User: What surface of this SPOR domain-containing protein does my 86-residue minibinder cover?

Target: PAREPARTAARAPAGRWAVQVGAFRDEKVANDWLTELNRRFRTQFAAAERNVQTAGDWYRSRFTGLTETGAKSACEALAERRVTCMVIGPD

Starting binder: MSKKELLKELKKVFKEAYEEYKKNGGSSEEYKKLYWNKLGELLSEIKKKNPKLLKEAFKLMKKFEDAMESDDEFEKFLKEIDELIQ

In silico complex, binder last:
């Protein structure tokens, strides 16, 4: 069946890496920023999920579910455009 | 808070961020903390006090990103904000 062509290739989970692209005091603003960057960097974030992580009084704008290579290359692409980005490893 | 007042605050934050960017670069923890703390707080205040300005603020952030290429481009960017304040 199509679901079992190669377990490691076909069923490899979305990565456990993420990138943080912003931090705001308001959850809606954090989400709006993710929407804006997803539109501007569609290729880099096509496989990512958009998540807002709460941390104290902050709402962190994150693209999650990336591979290590995907997260690092996304931040490199953002840095080329001088968009602030931080790679977040799996922990 | 009026559009003009919020734009003046945005201009101030962009100036501080550009100085830090030139000093330490865009990958430094100092720049990231300054930019996210100050921009994050201000955009959230904009959403609270004048939400119609939020889209303009995001557009200005994109223009800021482009303007950081050089002092000349950054000065043009500041003049553009001044025109919006006028």
């Amino acid at each position: 069946p199509a679901r079992e062509p190669a377990r490691t290739a076909a069923r490899a989970p979305a990565g456990r890496w993420a990138v943080q692209v912003g931090a705001f005091r308001d959850e809606k603003v954090a989400n709006d920023w993710l929407t804006e960057l997803n539109r501007r960097f569609r290729t880099q974030f096509a496989a990512a999920e958009r998540n807002v992580q709460t941390a104290g009084d902050w709402y962190r704008s994150r693209f999650t579910g990336l591979t290590e290579t995907g997260a690092k290359s996304a931040c490199e692409a953002l840095a080329e455009r001088r968009v602030t980005c931080m790679v977040i490893g799996p922990d | 808070m009026s559009k003009k007042e919020l734009l003046k605050e945005l201009k101030k934050v962009f100036k501080e961020a550009y100085e830090e960017y030139k000093k330490n670069g865009g990958s430094s923890e100092e720049y990231k903390k300054l930019y996210w703390n100050k921009l994050g707080e201000l955009l959230s205040e904009i959403k609270k006090k004048n939400p119609k300005l939020l889209k303009e603020a995001f557009k200005l952030m994109k223009k800021f990103e482009d303007a950081m290429e050089s002092d000349d481009e950054f000065e043009k960017f500041l003049k553009e904000i001044d025109e919006l304040i006028q």

Expert: It covers the target's Q20–F24 strand, the R25–D26 loop, the helix face from K28 to R40, W58, and the R82–M86 stretch. The structures and binding outcomes here are all computed, not measured.

User: Binder G26 has no steady contact, K32 touches target T84 and hydrogen-bonds to C85's backbone, Y35 grazes T84, and K47 salt-bridges target D26. With G26I, K32I, Y35H and K47Y, how would it fare?

Expert: Likely better than the start, so these mutations carry forward. I26 reaches target A79, R82 and V83, I32 and H35 rest on T84, and Y47 lies against D26, K28 and V29. Added packing may outweigh the lost polar bonds, though no single mutation can be credited.

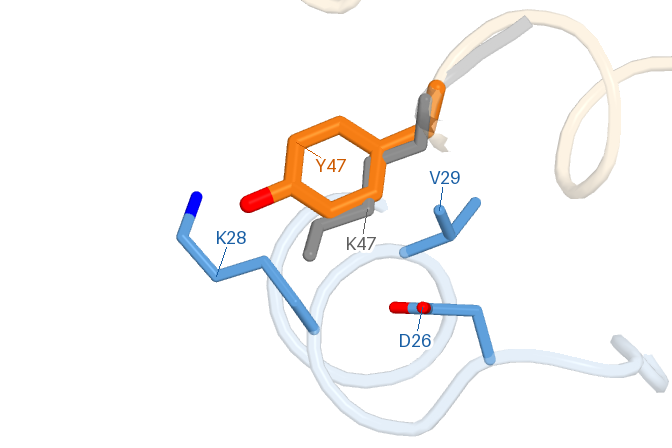
K47Y beside target D26, K28 and V29, with the old side chain gray, the new one orange and target residues blue. Throughout, dashed lines are the polar contacts of just the one model drawn; the text counts only contacts that most of the models share.

User: Binder Y21 and M68 touch target R82, K62 touches R40, and D66 salt-bridges R81. Are Y21W, K62D, D66Q and M68W worth it?

Expert: Probably not; binding is predicted to fall sharply. Both tryptophans touch target R82, and D62 pairs with R40 and R81 as Q66 loses its bridge. Binder contacts with target V83 and T84 loosen, perhaps because the bulkier rings disturb the fit.

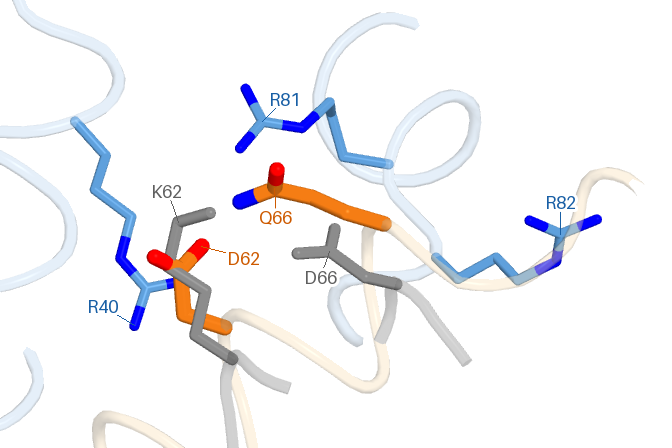
K62D and D66Q near target R40, R81 and R82.

User: Binder Y21, Y31 and L43 touch target R82, T84 and F24 respectively, while S44 hydrogen-bonds to the R25–D26 backbone. Do Y21H, Y31E, L43Y and S44A weaken or strengthen association?

Expert: They are predicted to weaken it greatly, and no reliable complex emerges. Alanine lacks serine's hydrogen-bonding hydroxyl, which may contribute.

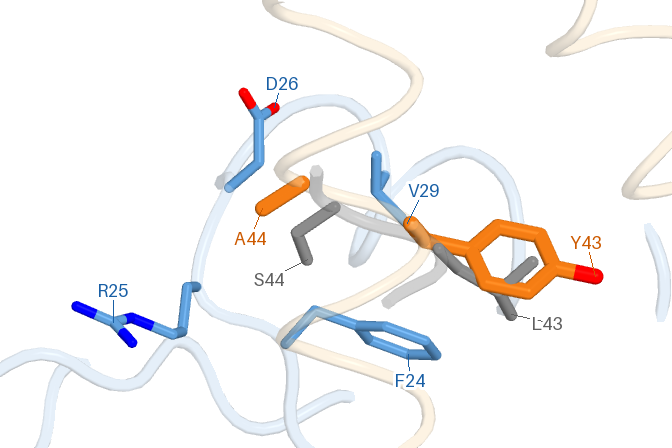
S44A and L43Y near target F24, R25, D26 and V29.

User: Binder K62 touches target R40, while E65 salt-bridges R40 and contacts R82 and V83. How do K62Y and E65D look?

Expert: Poor; predicted binding deteriorates. Y62 meets target W33 and R40 and hydrogen-bonds to E36. D65 stays against R82 and V83 but loses the R40 bridge, plausibly because aspartate is too short.

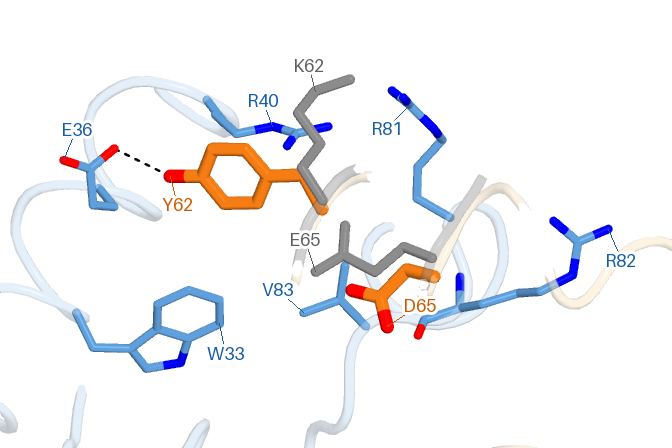
E65D and K62Y among target W33, E36, R40 and R82.

User: Binder L54 touches target V29, and D66 salt-bridges R81. Do L54I and D66P raise, lower or preserve binding?

Expert: They lower predicted binding substantially. I54 has no steady contact, and P66 merely brushes target R82. Proline removes the charge and may also distort the binder's third helix.

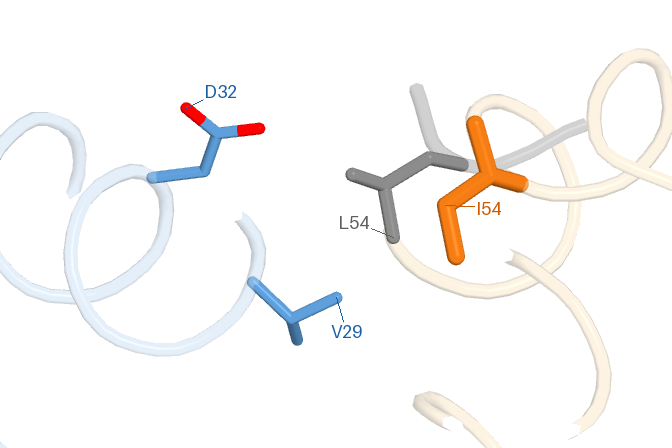
L54I near target V29 and D32.

User: Binder W36 covers target Q20–A23, T84 and M86, and E41 salt-bridges R25. How would W36Q with E41M fare?

Expert: Likely far worse than the best design so far. Q36 hydrogen-bonds to target Q20, V21 and T84 but leaves A23 and M86, while M41 trades R25 for target W58. The new polar bonds apparently cannot replace a broad ring and a salt bridge.

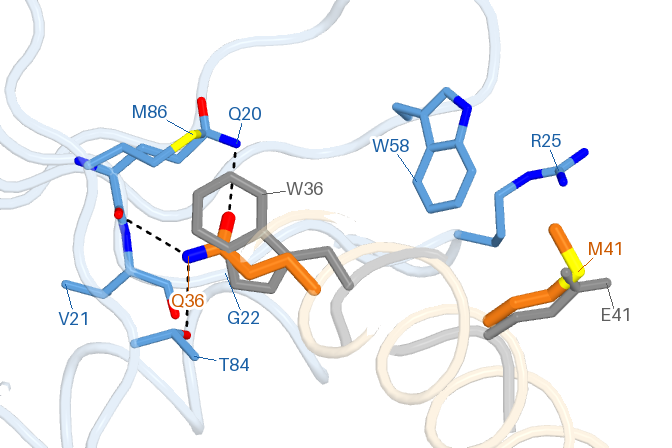
W36Q and E41M with target Q20–G22, R25, W58 and T84.

User: Binder Y21 rests on target R82, and K62 on target R40. Are Y21S and K62Y worth trying?

Expert: Probably not; binding is predicted to fall a long way. Y62 meets target W33, E36 and R40, but S21 has no steady partner, and binder I26 loses target V83. Thinner packing around the target's R82–V83 loop may be part of the cause.

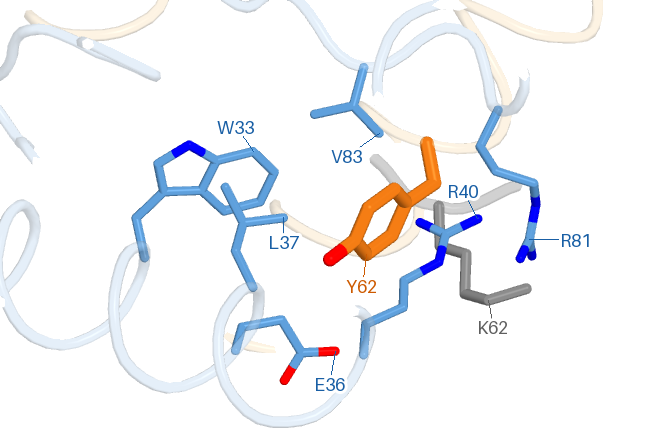
K62Y near target W33, E36 and R40.

User: Binder L6 and L39, in the first and second helices, have no steady target contact. Do L6M and L39M weaken or strengthen association?

Expert: They are predicted to strengthen it, and both carry forward. Neither methionine steadily touches the target, although binder M61 regains target W33. That contact also returns in poorer designs, so the contacts leave this gain unexplained.

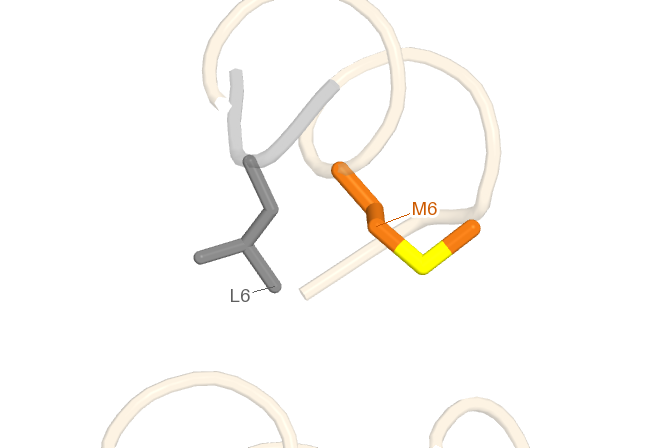
L6M, with no target residue close enough to draw.

User: Binder I26 touches target A79, R82 and V83, Y47 touches D26, K28 and V29, and D66 and E69 graze R82. How do I26D, Y47R, D66Q and E69D look?

Expert: Very poor; predicted binding deteriorates markedly. R47 and D69 form salt bridges with target D26 and R82 respectively, but the binder's new D26 only skims A79, and Q66 has no steady partner. Charge pairing seems a poor substitute for the lost packing.

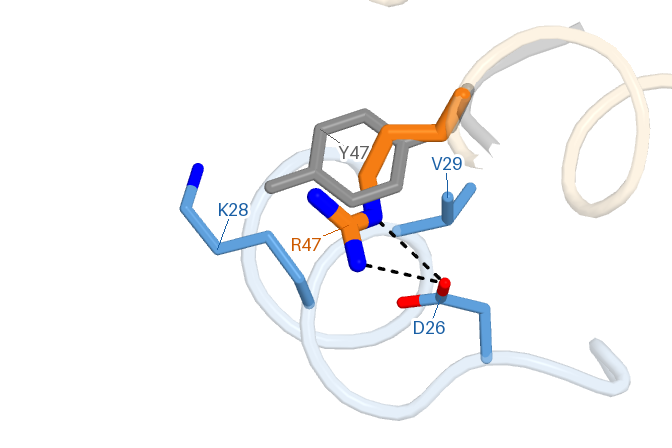
Y47R beside target D26, K28 and V29.

User: Binder H35 touches target T84, W36 covers the Q20–A23 strand, N37 grazes W58, and M68 touches R82. Consider H35Q, W36L, N37Y and M68D: is binding raised, lowered or preserved?

Expert: Lowered, by prediction. Q35 hydrogen-bonds to target R82 and T84, and Y37 reaches A23 and W58. However, L36 gives up target Q20, V21 and M86, and D68 hardly meets R82, so reduced nonpolar coverage may outweigh the gains.

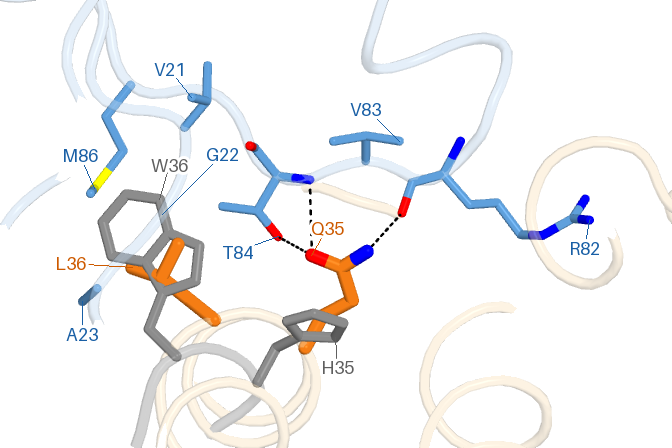
W36L and H35Q near target V21–A23, R82 and T84.

User: Binder L43 rests on target F24, and M61 on W33. How would L43Y with M61F fare?

Expert: Likely worse than the best design so far. Both rings keep the same partners, while binder F58 loses target E36. Flexible aliphatic side chains may fit the target's aromatic residues better.

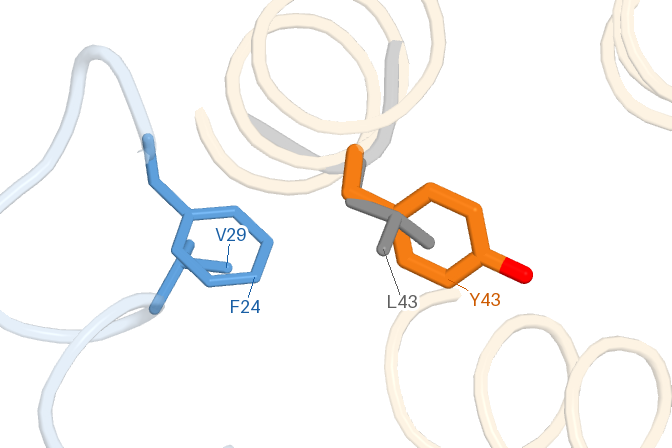
L43Y beside target F24 and V29.

User: Binder Y21 touches target R82, E69 grazes it, L43 meets F24, and F58 covers D32, W33 and E36. Are Y21E, L43Q, F58L and E69K worthwhile?

Expert: Probably not; a steep drop is predicted, with no dependable binding arrangement. Losing hydrophobic surface opposite target F24 and W33 is one possible cause.

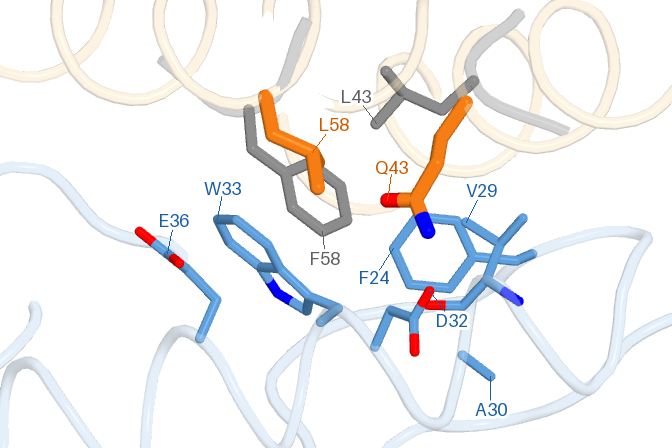
F58L and L43Q overlaid on the earlier pose, near target F24, D32, W33 and E36.

User: Binder S44 hydrogen-bonds to the target's R25–D26 backbone, and L54 touches V29 and D32. Do S44A and L54R weaken or strengthen association?

Expert: They are expected to weaken it severely, and the binder's placement becomes uncertain. Removing the hydroxyl and putting a charge against nonpolar target V29 could both hurt.

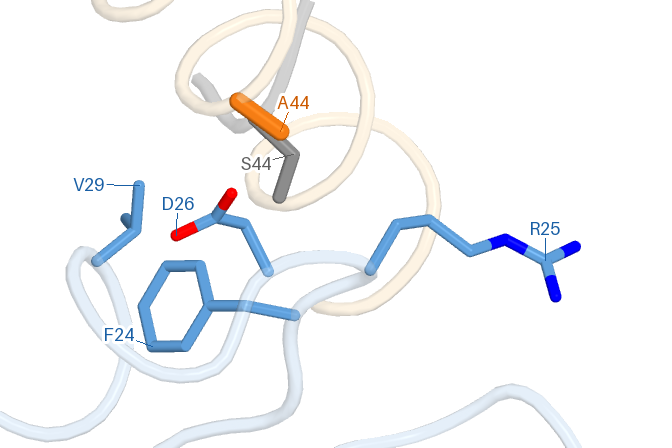
S44A overlaid on the earlier pose, near target F24–D26 and V29.

User: Binder I32 touches target T84, and Y47 lies against D26, K28 and V29. How do I32W and Y47I look?

Expert: Very unfavorable; modelled binding declines sharply. Yet W32 spreads over target Q20 and T84–M86, and I47 keeps tyrosine's partners. The contacts do not explain this result.

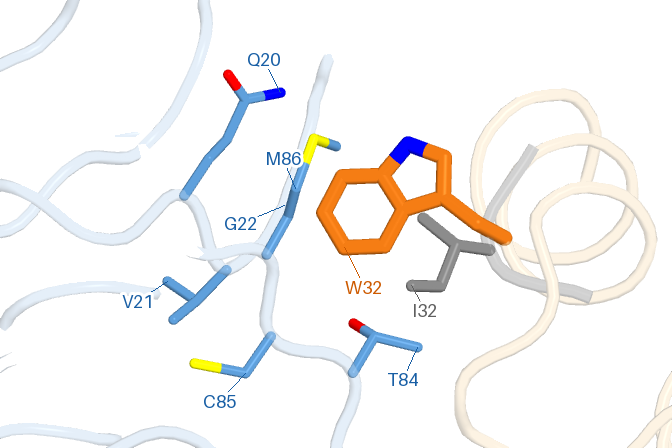
I32W near target Q20–G22 and T84–M86.

User: Binder F58 covers target D32, W33 and E36, and E65 salt-bridges R40. Do F58H and E65D raise, lower or preserve binding?

Expert: They lower computed binding drastically, leaving no trustworthy pose. Histidine is more polar than phenylalanine, and aspartate may again fall short of target R40.

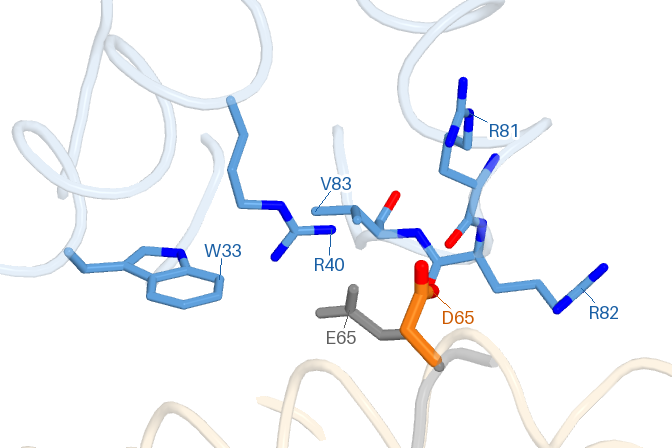
E65D overlaid on the earlier pose, near target W33, R40 and R81–V83.

User: Binder E65 pairs with target R40, and D66 brushes R82. How would E65K with D66L fare?

Expert: Likely much worse than the best design so far, and the binder cannot be placed with confidence. Removing acids and adding lysine beside the target's arginines probably turns attraction into repulsion.

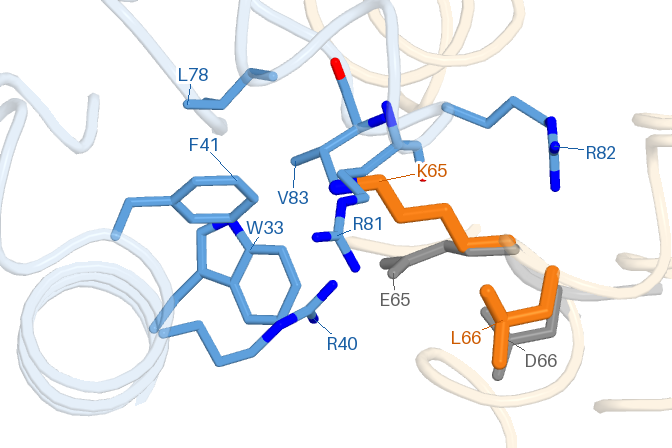
E65K and D66L overlaid on the earlier pose, near target R40, R81 and R82.

User: Binder W36 spans target Q20–A23, T84 and M86, and K62 touches R40. Is W36L with K62Y worth it?

Expert: Probably not; binding is predicted to fall. L36 retains only target G22, while Y62 touches W33 and R40 and hydrogen-bonds to E36. Leucine seems too small for this surface, where the target's glycine leaves room for a flat ring.

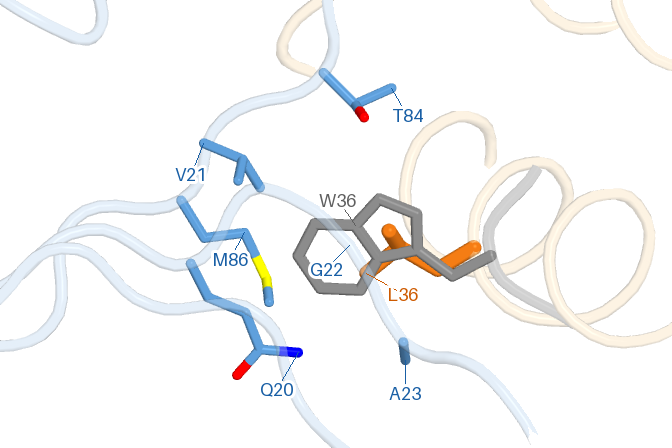
W36L near target Q20–A23, T84 and M86.

User: Binder S44 bonds to the target's R25–D26 backbone, and M61 touches W33. Do S44E and M61R weaken or strengthen association?

Expert: They weaken it greatly in the prediction. The binder sits differently, with E44 salt-bridging target R40 and R81, and R61 pairing with target E36. Glutamate may not fit where serine met the loop.

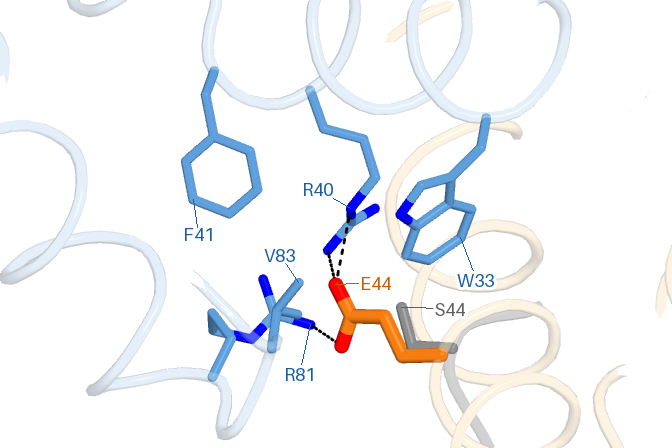
S44E near target R40, R81 and V83, with the old binder overlaid on the new pose.

User: Which design is best overall?

Expert: The one carrying L6M, G26I, K32I, Y35H, L39M and K47Y. It is predicted to bind better than the start, with a confidently modelled interface.

Final binder: MSKKEMLKELKKVFKEAYEEYKKNGISSEEYIKLHWNKMGELLSEIYKKNPKLLKEAFKLMKKFEDAMESDDEFEKFLKEIDELIQ

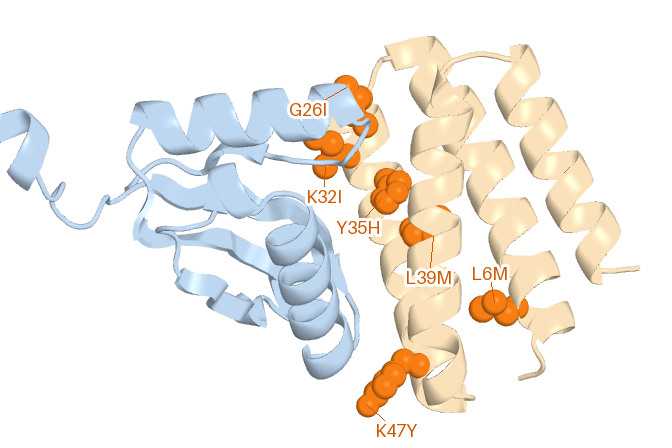
The final complex, target pale blue and binder pale orange, with side chains that differ from the start as orange spheres.

User: What does this target want from a binder?

Expert: The predictions favor broad packing with a few well-placed polar bonds, though mutations came in groups, so individual preferences are inferences. On the binder's second helix, they favor a large flat W36 over the target's strand, aliphatic L43 on F24, small hydroxyl-bearing S44 at the R25–D26 backbone, and aromatic Y47 alongside. Binder Y31, I32 and H35 surround target T84, while aromatic Y21 and nonpolar I26 cover target R82.

On the third helix, they favor hydrophobic L54, F58 and M61 along target V29–E36, and an acid long enough to reach target R40, as E65 is. They disfavor shrinking binder W36, replacing S44, shortening E65 or reversing its charge, putting proline in this helix, and trading nonpolar packing for extra salt bridges.